Mutations in a minibinder against SecB

The target is the protein-export protein SecB from Pseudomonadota.

Target sequence: MAESTNADASGANGQAAGENANPQQFTIQKIYLKDSSVETPGAPEVFTQSWKPEAKVELNTRRSTIGEGLYEVVLTVTVTATVEERTAYLCEVHQAGLFTVAGFEDNATDQLLGAYCPGVLFAYAREAVSDLTGKAGFPPMTLSPVNFDALYARQRQQEAAGAEATGGEETDTAG

Starting binder sequence: SRIEEMVSRIIVMMPNIKSQEDVRRAEAAVRELQRMGEETDDPVMRSFARYMVEWFRERLKPYQ

Backbone model:
């Protein structure tokens, strides 16, 4: 719930209230699949074998400022499924969204873009990965839930250290 | 869509949680999102709502 305080004539010395002098806005403007691919280098032989894959999932996020309060956030999910040391499939999606984020303090804006937006995008990326892997002839891959708050916290720590560029974070799929 | 708008409202609530009353409001909004997802005829929005409900509940756990 976005709660706005009374929208009085604020030109009369009214910006000292501290609560929502500018209305807080978060809007999902558009969700789109910016890029996707699936490759099946193990086909057709992999289909004659027991399906006992090891799946590696890598996640990466990036953001771009498009305009004032308008951002593109892209979640890249890469899935590599391996059977007996050979790649059965490689699936990659670039799940994007255009978001309005306005009226928040800088730390809240950063958290919204770095944790919440990727969380939203993951819901769509899961469907895209399931669809592509199913179309590739395999049991549709359902991604395990991801703790984007923990990922965001780690990325903040790494950025504060200043020395490392990480290509993504591998999820633990021990389930 | 109505489901995406509800998700957006819940997301605005999250950085503003300061009290247990705020947590209860967020939980109520998440329950409403769940009902909306169960009632929709749009399978994409149903799947989205189910995922976001679970995701929001995980984020609310530390306040329990």
């Amino acid at each position: 719930m976005a709660e706005s305080t009374n929208a009085d004539a604020s030109g009369a010395n009214g910006q000292a209230a501290g609560e929502n002098a500018n209305p807080q806005q978060f809007t999902i403007q558009k969700i789109y699949l910016k890029d996707s691919s699936v490759e099946t280098p193990g086909a057709p032989e992999v289909f004659t074998q027991s399906w006992k894959p090891e799946a590696k999932v890598e996640l990466n996020t990036r953001r771009s400022t498009i305009g004032e309060g308008l951002y593109e956030v892209v979640l890249t999910v890469t899935v590599t499924a391996t059977v007996e040391e050979r790649t059965a499939y490689l699936c990659e999606v670039h799940q994007a969204g255009l978001f309005t984020v306005a009226g928040f303090e800088d730390n809240a804006t950063d958290q919204l873009l770095g944790a919440y937006c990727p969380g939203v995008l993951f819901a769509y990326a899961r469907e895209a990965v399931s669809d592509l892997t199913g179309k590739a002839g395999f049991p549709p891959m359902t991604l395990s839930p991801v703790n984007f708050d923990a990922l965001y916290a780690r990325q903040r720590q790494q950025e504060a250290a200043g020395a490392e560029a990480t290509g993504g974070e591998e999820t633990d799929t021990a389930g | 869509s109505r489901i995406e708008e509800m998700v957006s409202r819940i997301i605005v609530m999250m950085p503003n949680i300061k009290s247990q009353e705020d947590v209860r409001r967020a939980e109520a909004a998440v329950r409403e999102l769940q009902r909306m997802g169960e009632e929709t005829d749009d399978p994409v929005m149903r799947s989205f709502a189910r995922y976001m409900v679970e995701w929001f509940r995980e984020r609310l756990k530390p306040y329990q």

All structures and binding effects described here are computed predictions, and none has been measured.

Variant 1 is p.Ile11Val, in the binder's first helix, where isoleucine rests against target Phe26 and Tyr116. Predicted affinity decreases relative to the starting design, so Ile11 stays. Valine reaches both aromatic residues too, but with one carbon fewer it probably fills the space between them less completely.

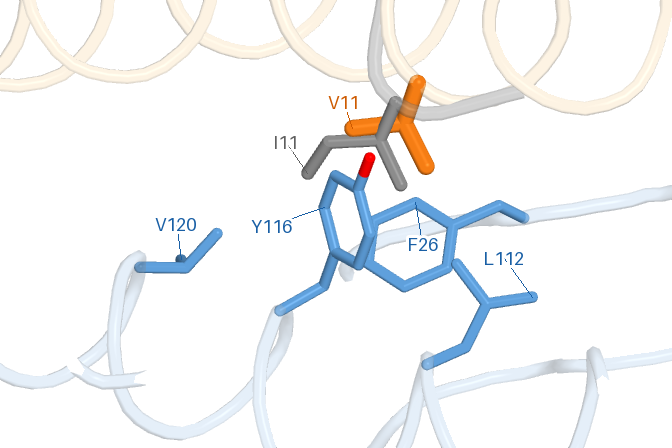
The p.Ile11Val site, with the old side chain gray, the new one orange, and target Phe26, Leu112, Tyr116 and Val120 blue. Dashes in these pictures mark polar contacts in a single prediction; the discussion ignores those that don't recur across predictions.

Variant 2, p.Ile11Met, replaces the same isoleucine beside target Phe26 and Tyr116. The result is a predicted loss, and the starting design stands. Methionine keeps both partners, which suggests that isoleucine's branched, less flexible shape matters as well as its hydrophobicity.

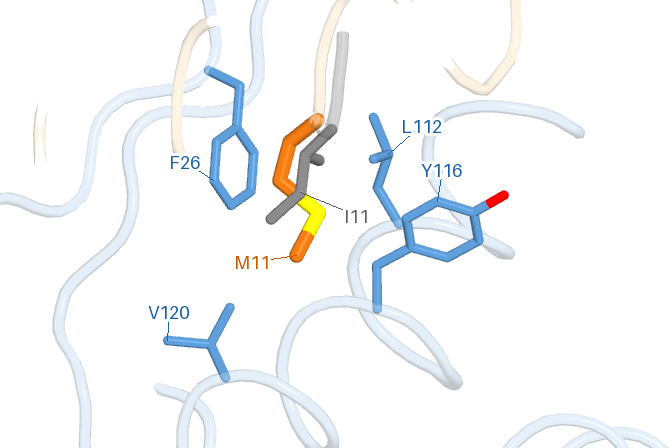
Binder p.Ile11Met beside target Phe26, Leu112, Tyr116 and Val120.

Variant 3 introduces p.Met52Arg in the third helix, where methionine touches target Val120. Predicted affinity decreases sharply, and the mutation is dropped. The binder cannot be placed reliably on the target, so its new contacts are unknown. A long, charged side chain may be hard to accommodate against this nonpolar patch.

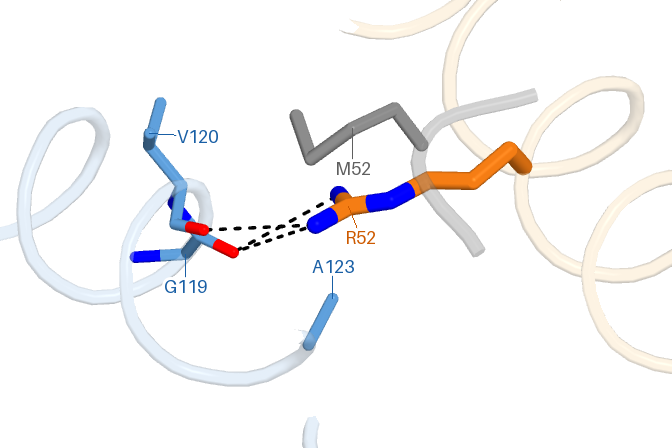
The p.Met52Arg site with target Gly119, Val120 and Ala123.

Variant 4, p.Glu4Gly, removes a first-helix side chain that hydrogen-bonds to target Tyr124. It is far inferior by the score and is set aside. The modelled complex is too uncertain to read. Glycine offers no side chain for contact and tends to destabilize helices, and either effect could contribute.

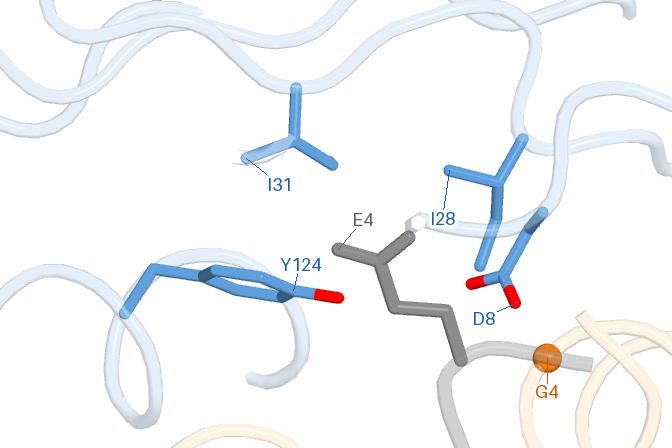
Binder p.Glu4Gly near target Ile28, Ile31 and Tyr124.

Variant 5 is p.Val44Arg, at a third-helix position with no consistent target contact. Predicted affinity increases, and this becomes the best design so far. Arginine has no regular partner in this model either, so direct contacts do not explain the gain. It may suit an exposed helical site better than the beta-branched valine.

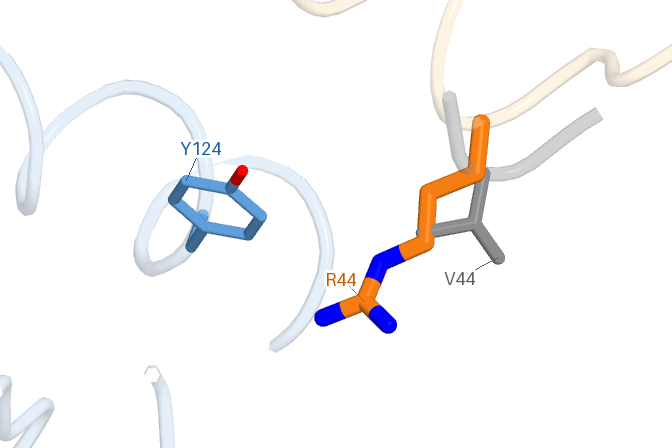
The p.Val44Arg site with target Tyr124.

Variant 6 combines p.Arg9Leu/p.Arg44Ile/p.Met45Asp/p.Arg59Phe. Binder Arg9, in the first helix, and Arg44 have no stable target partners. In the third helix, Met45 lies against target Tyr124, while Arg59 touches target Tyr116 and Asp149, forming a hydrogen bond and a salt bridge respectively. The predicted loss is large, and none of these mutations is kept. The binder shifts on the target, with Leu9, Ile44 and Asp45 making no lasting contact. Phe59 meets the same two neighbors without the polar bonds. Losing those bonds and the Met45 packing is a plausible cause, though the individual effects cannot be separated.

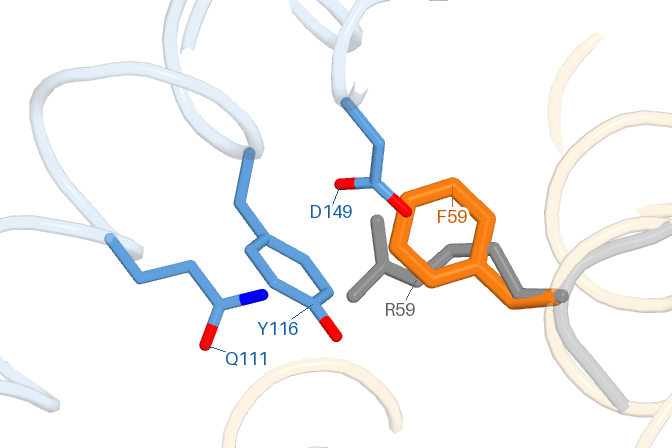
Binder p.Arg59Phe with target Gln111, Tyr116 and Asp149.

Variant 7, p.Ile11Phe, returns to the isoleucine that contacts target Phe26 and Tyr116. Predicted affinity decreases greatly, so Ile11 remains. The ring keeps both partners and adds target Val120, but binder Val12 loses target Phe104 and binder Met14 loses target Tyr116. The extra bulk probably pushes neighboring side chains off the surface.

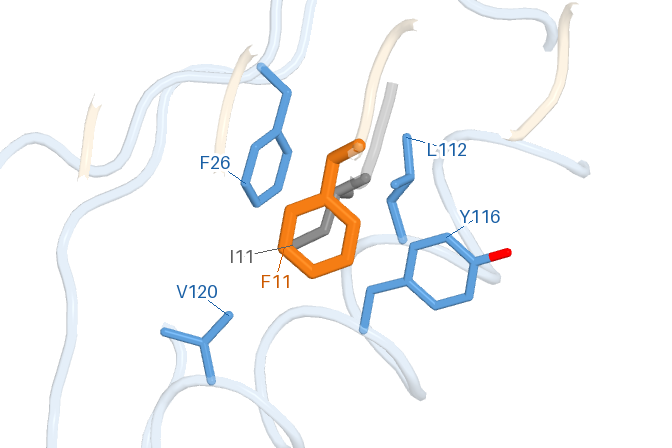
The p.Ile11Phe site among target Phe26, Leu112, Tyr116 and Val120.

Variant 8 makes p.Pro15Met near the end of the first helix, where proline touches only target Phe104. It is superior by the score, and Met15 joins Arg44 in the best design so far. Methionine retains target Phe104 and extends to Ala108, Gln111, Leu112 and Tyr116, although binder Val12 no longer reaches Phe104. The longer side chain seems to fill a largely hydrophobic recess, and removing proline may also help the helix.

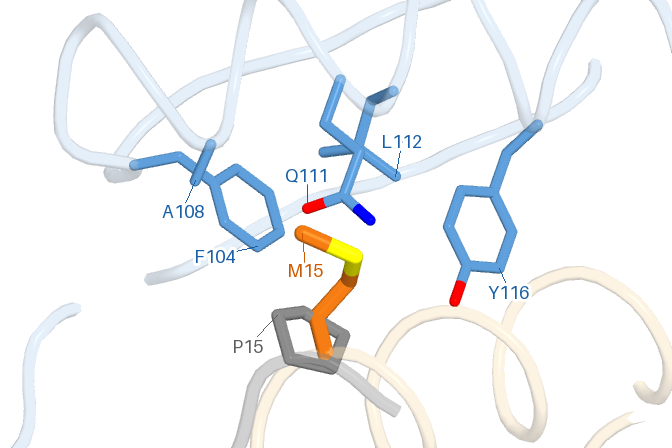
Binder p.Pro15Met with target Phe104, Ala108, Gln111, Leu112 and Tyr116.

Variant 9 is p.Val12Ile, at a first-helix residue lying against target Phe26. Predicted affinity is essentially unchanged, and the mutation is not adopted. Isoleucine meets the same ring, and its extra carbon finds no new partner.

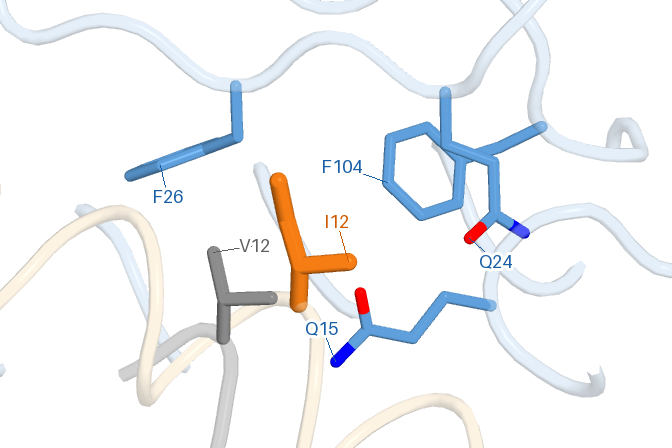
The p.Val12Ile site with target Gln24, Phe26 and Phe104.

Variant 10, p.Ser47Lys, changes a third-helix serine that hydrogen-bonds to target Glu127. By the score it is level with the best design so far, which keeps Ser47. Lysine forms a salt bridge with the same glutamate. The cost of desolvating and ordering a long side chain may offset the charge attraction.

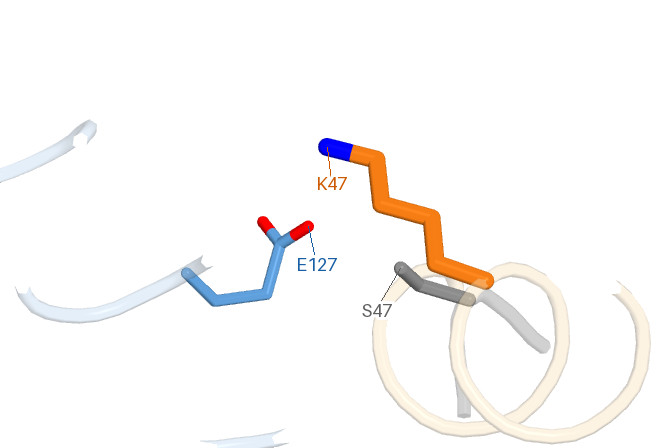
Binder p.Ser47Lys beside target Glu127.

Variant 11 applies p.Glu4Gln to the glutamate that hydrogen-bonds to target Tyr124. There is no clear predicted gain or loss, and the mutation is left out. Glutamine preserves the hydrogen bond and also touches target Ile28, so a negative charge appears unnecessary here.

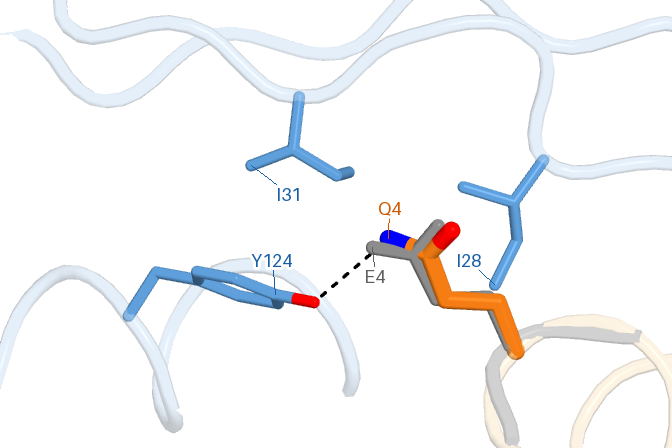
The p.Glu4Gln site with target Ile28, Ile31 and Tyr124.

Variant 12 is p.Ser8Trp, in the first helix. In the best design so far, this serine sits against target Phe26 and hydrogen-bonds to the backbone of target Ile28. A large predicted loss follows, and Ser8 stays. Tryptophan spreads over target Phe26, Thr27 and Ile28 but lacks the hydrogen bond. Elsewhere, binder Tyr51 gains a hydrogen bond to the backbone of target Gly119, and binder Met45 leaves target Tyr124. The indole is probably too large to let the helices seat as before.

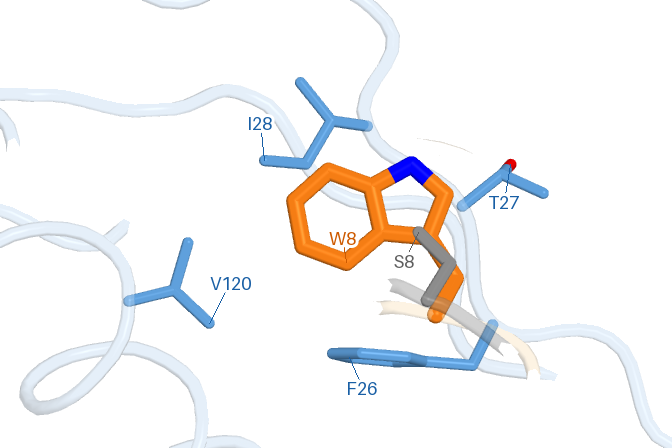
Binder p.Ser8Trp with target Phe26, Thr27, Ile28 and Val120.

Variant 13 carries p.Val12Asn/p.Met15Phe/p.Phe48Gln/p.Tyr51Arg. Binder Val12 touches target Phe26, and Met15 occupies the recess by target Phe104. On the third helix, Phe48 covers target Val120, Ala123 and Tyr124, while Tyr51 meets target Phe122, Ala123 and Arg126. The variant is far inferior by the score and is discarded.

Asn12 keeps target Phe26 and hydrogen-bonds to its backbone, and Phe15 keeps methionine's partners. Gln48, however, retains only target Tyr124, and Arg51 puts a positive charge near target Arg126. Binder Val7 and Met52 pick up target Ile28 and Ala123 respectively, while binder Met45 loses target Tyr124. Lost aromatic packing and charge repulsion are likely contributors, but no single mutation can be blamed.

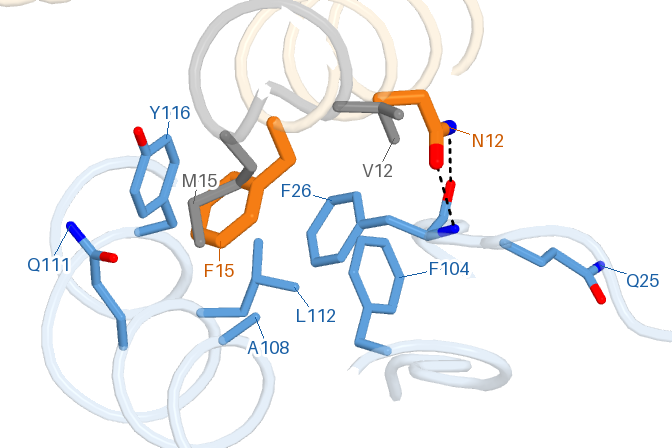
The p.Val12Asn/p.Met15Phe sites with target Phe26, Phe104, Ala108, Gln111, Leu112 and Tyr116.

Variant 14 brings together p.Glu4Met/p.Val12Ile/p.Ala29Lys/p.Trp55Phe. Binder Glu4 hydrogen-bonds to target Tyr124, Val12 touches target Phe26, Ala29 in the second helix has no regular target partner, and Trp55 in the third leans on target Tyr116. Predicted affinity increases, and all four mutations enter the best design so far.

Met4 lies across target Ile28, Ile31 and Tyr124, Ile12 stays on target Phe26, Lys29 makes no consistent contact, and Phe55 meets target Tyr116 and Gly119. Binder Tyr51 now touches that glycine and hydrogen-bonds to its backbone, while binder Met45 loses target Tyr124. Broader nonpolar contact at position 4 and a closer fit around the smaller ring at 55 could both help. The gain belongs to the set, although p.Val12Ile alone was neutral.

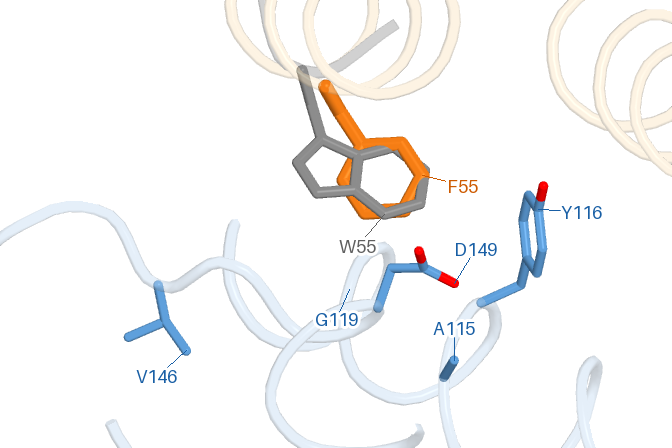
Binder p.Trp55Phe with target Ala115, Tyr116, Gly119, Val146 and Asp149.

Variant 15, p.Met4Gln, replaces the methionine spanning target Ile28, Ile31 and Tyr124. Predicted affinity holds about steady, and Met4 is retained. Glutamine gives up target Ile31 but keeps Ile28 and hydrogen-bonds to Tyr124, and binder Arg44 comes against target Glu127. Polar bonding seems to compensate for reduced packing, which argues against methionine alone explaining the preceding gain.

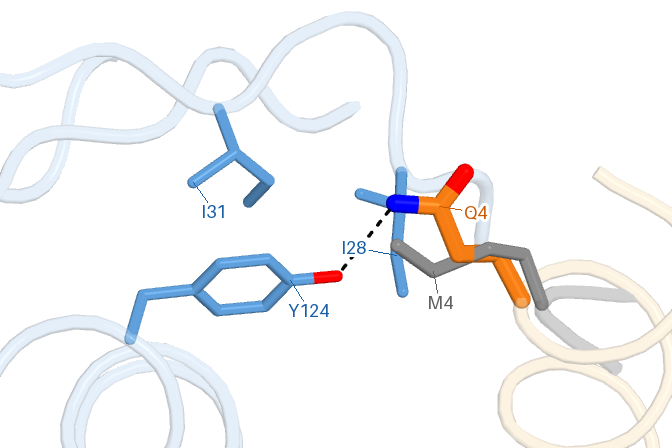
The p.Met4Gln site beside target Ile28, Ile31 and Tyr124.

Variant 16 is p.Ser8Asp/p.Asn16Leu/p.Met52Ala/p.Arg59Lys. In the binder's first helix, Ser8 touches target Phe26 and Asn16 hydrogen-bonds to target Gln24. In the third, Met52 contacts target Val120, and Arg59 bonds to target Tyr116 and Asp149. The combination is comparable by the score and is not carried forward.

Asp8 touches target Phe26 and Thr27 and hydrogen-bonds to the backbone of Ile28. Leu16 rests on target Gln24 without a hydrogen bond, and Ala52 has no stable contact. Lys59 keeps the salt bridge and still touches target Tyr116, but loses the hydrogen bond to it. These changes may each be mild, or gains and losses may cancel.

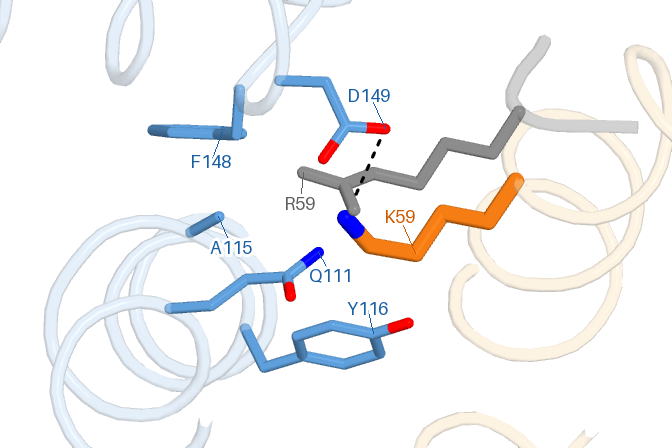
Binder p.Arg59Lys with target Gln111, Ala115, Tyr116, Phe148 and Asp149.

Variant 17, p.Phe48Arg, replaces the ring covering target Val120, Ala123 and Tyr124. Predicted affinity is about the same, so Phe48 stays. Arginine loses target Val120, keeps Ala123 and Tyr124, and forms a salt bridge with Glu127. Binder Arg44 also touches target Glu127 and pairs with target Asp131, while binder Tyr51 loses its packing against target Gly119. The new charge pairs at this acidic edge plausibly make up for the reduced nonpolar contact.

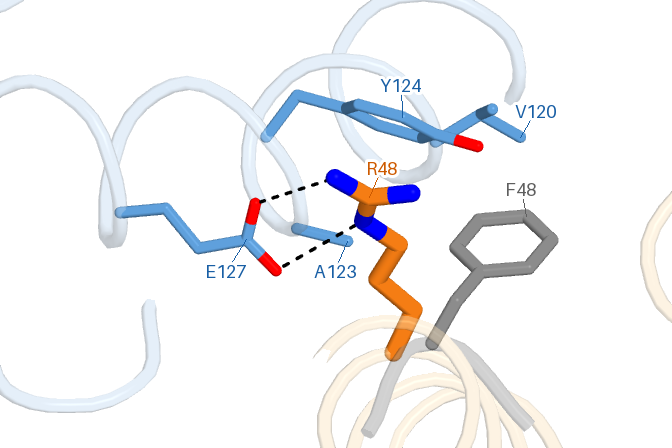
The p.Phe48Arg site with target Val120, Ala123, Tyr124 and Glu127.

The best design overall is variant 14, which carries p.Glu4Met/p.Val12Ile/p.Pro15Met/p.Ala29Lys/p.Val44Arg/p.Trp55Phe. It is far superior to the starting design by the score, and its interface is predicted with confidence.

Final binder sequence: SRIMEMVSRIIIMMMNIKSQEDVRRAEAKVRELQRMGEETDDPRMRSFARYMVEFFRERLKPYQ

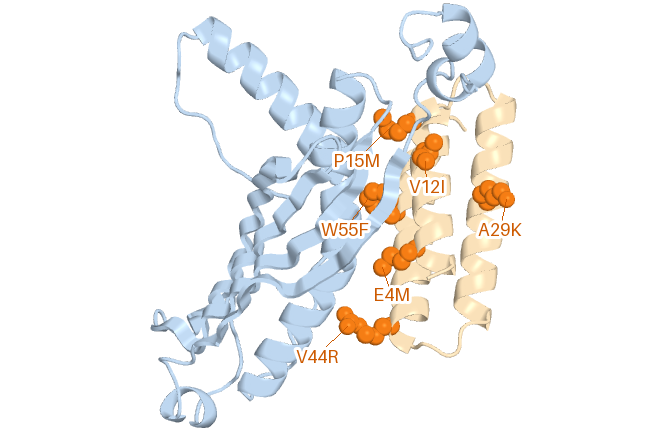
The whole final complex, with the target pale blue, the binder pale orange, and side chains that differ from the start as orange spheres.

The predictions favor a binder whose first and third helices cover the hydrophobic surface around SecB Phe26, Phe104, Tyr116, Val120 and Tyr124. On the first helix, position 11 prefers isoleucine to valine, methionine or phenylalanine, and position 15 benefits from a long nonpolar side chain such as methionine. Position 12 accepts valine or isoleucine. Position 4 suits a side chain that reaches target Tyr124, whether by packing or by hydrogen bonding, and position 8 suits a small polar residue.

On the third helix, the favored design places aromatic rings at positions 48, 51 and 55, although arginine can stand in at 48. Positive side chains suit the acidic margins: binder position 59 pairs with target Asp149, and in the final model binder Arg44 touches target Tyr124 and pairs with Glu127, though its contacts vary between models. Serine and lysine serve about equally at 47.

The predictions argue against bulky rings at binder positions 8 and 11, glycine at 4 and arginine at 52. With less certainty, because the evidence comes from combined mutations, they also disfavor a positive charge at 51 beside target Arg126 and removal of the positive charge at 59.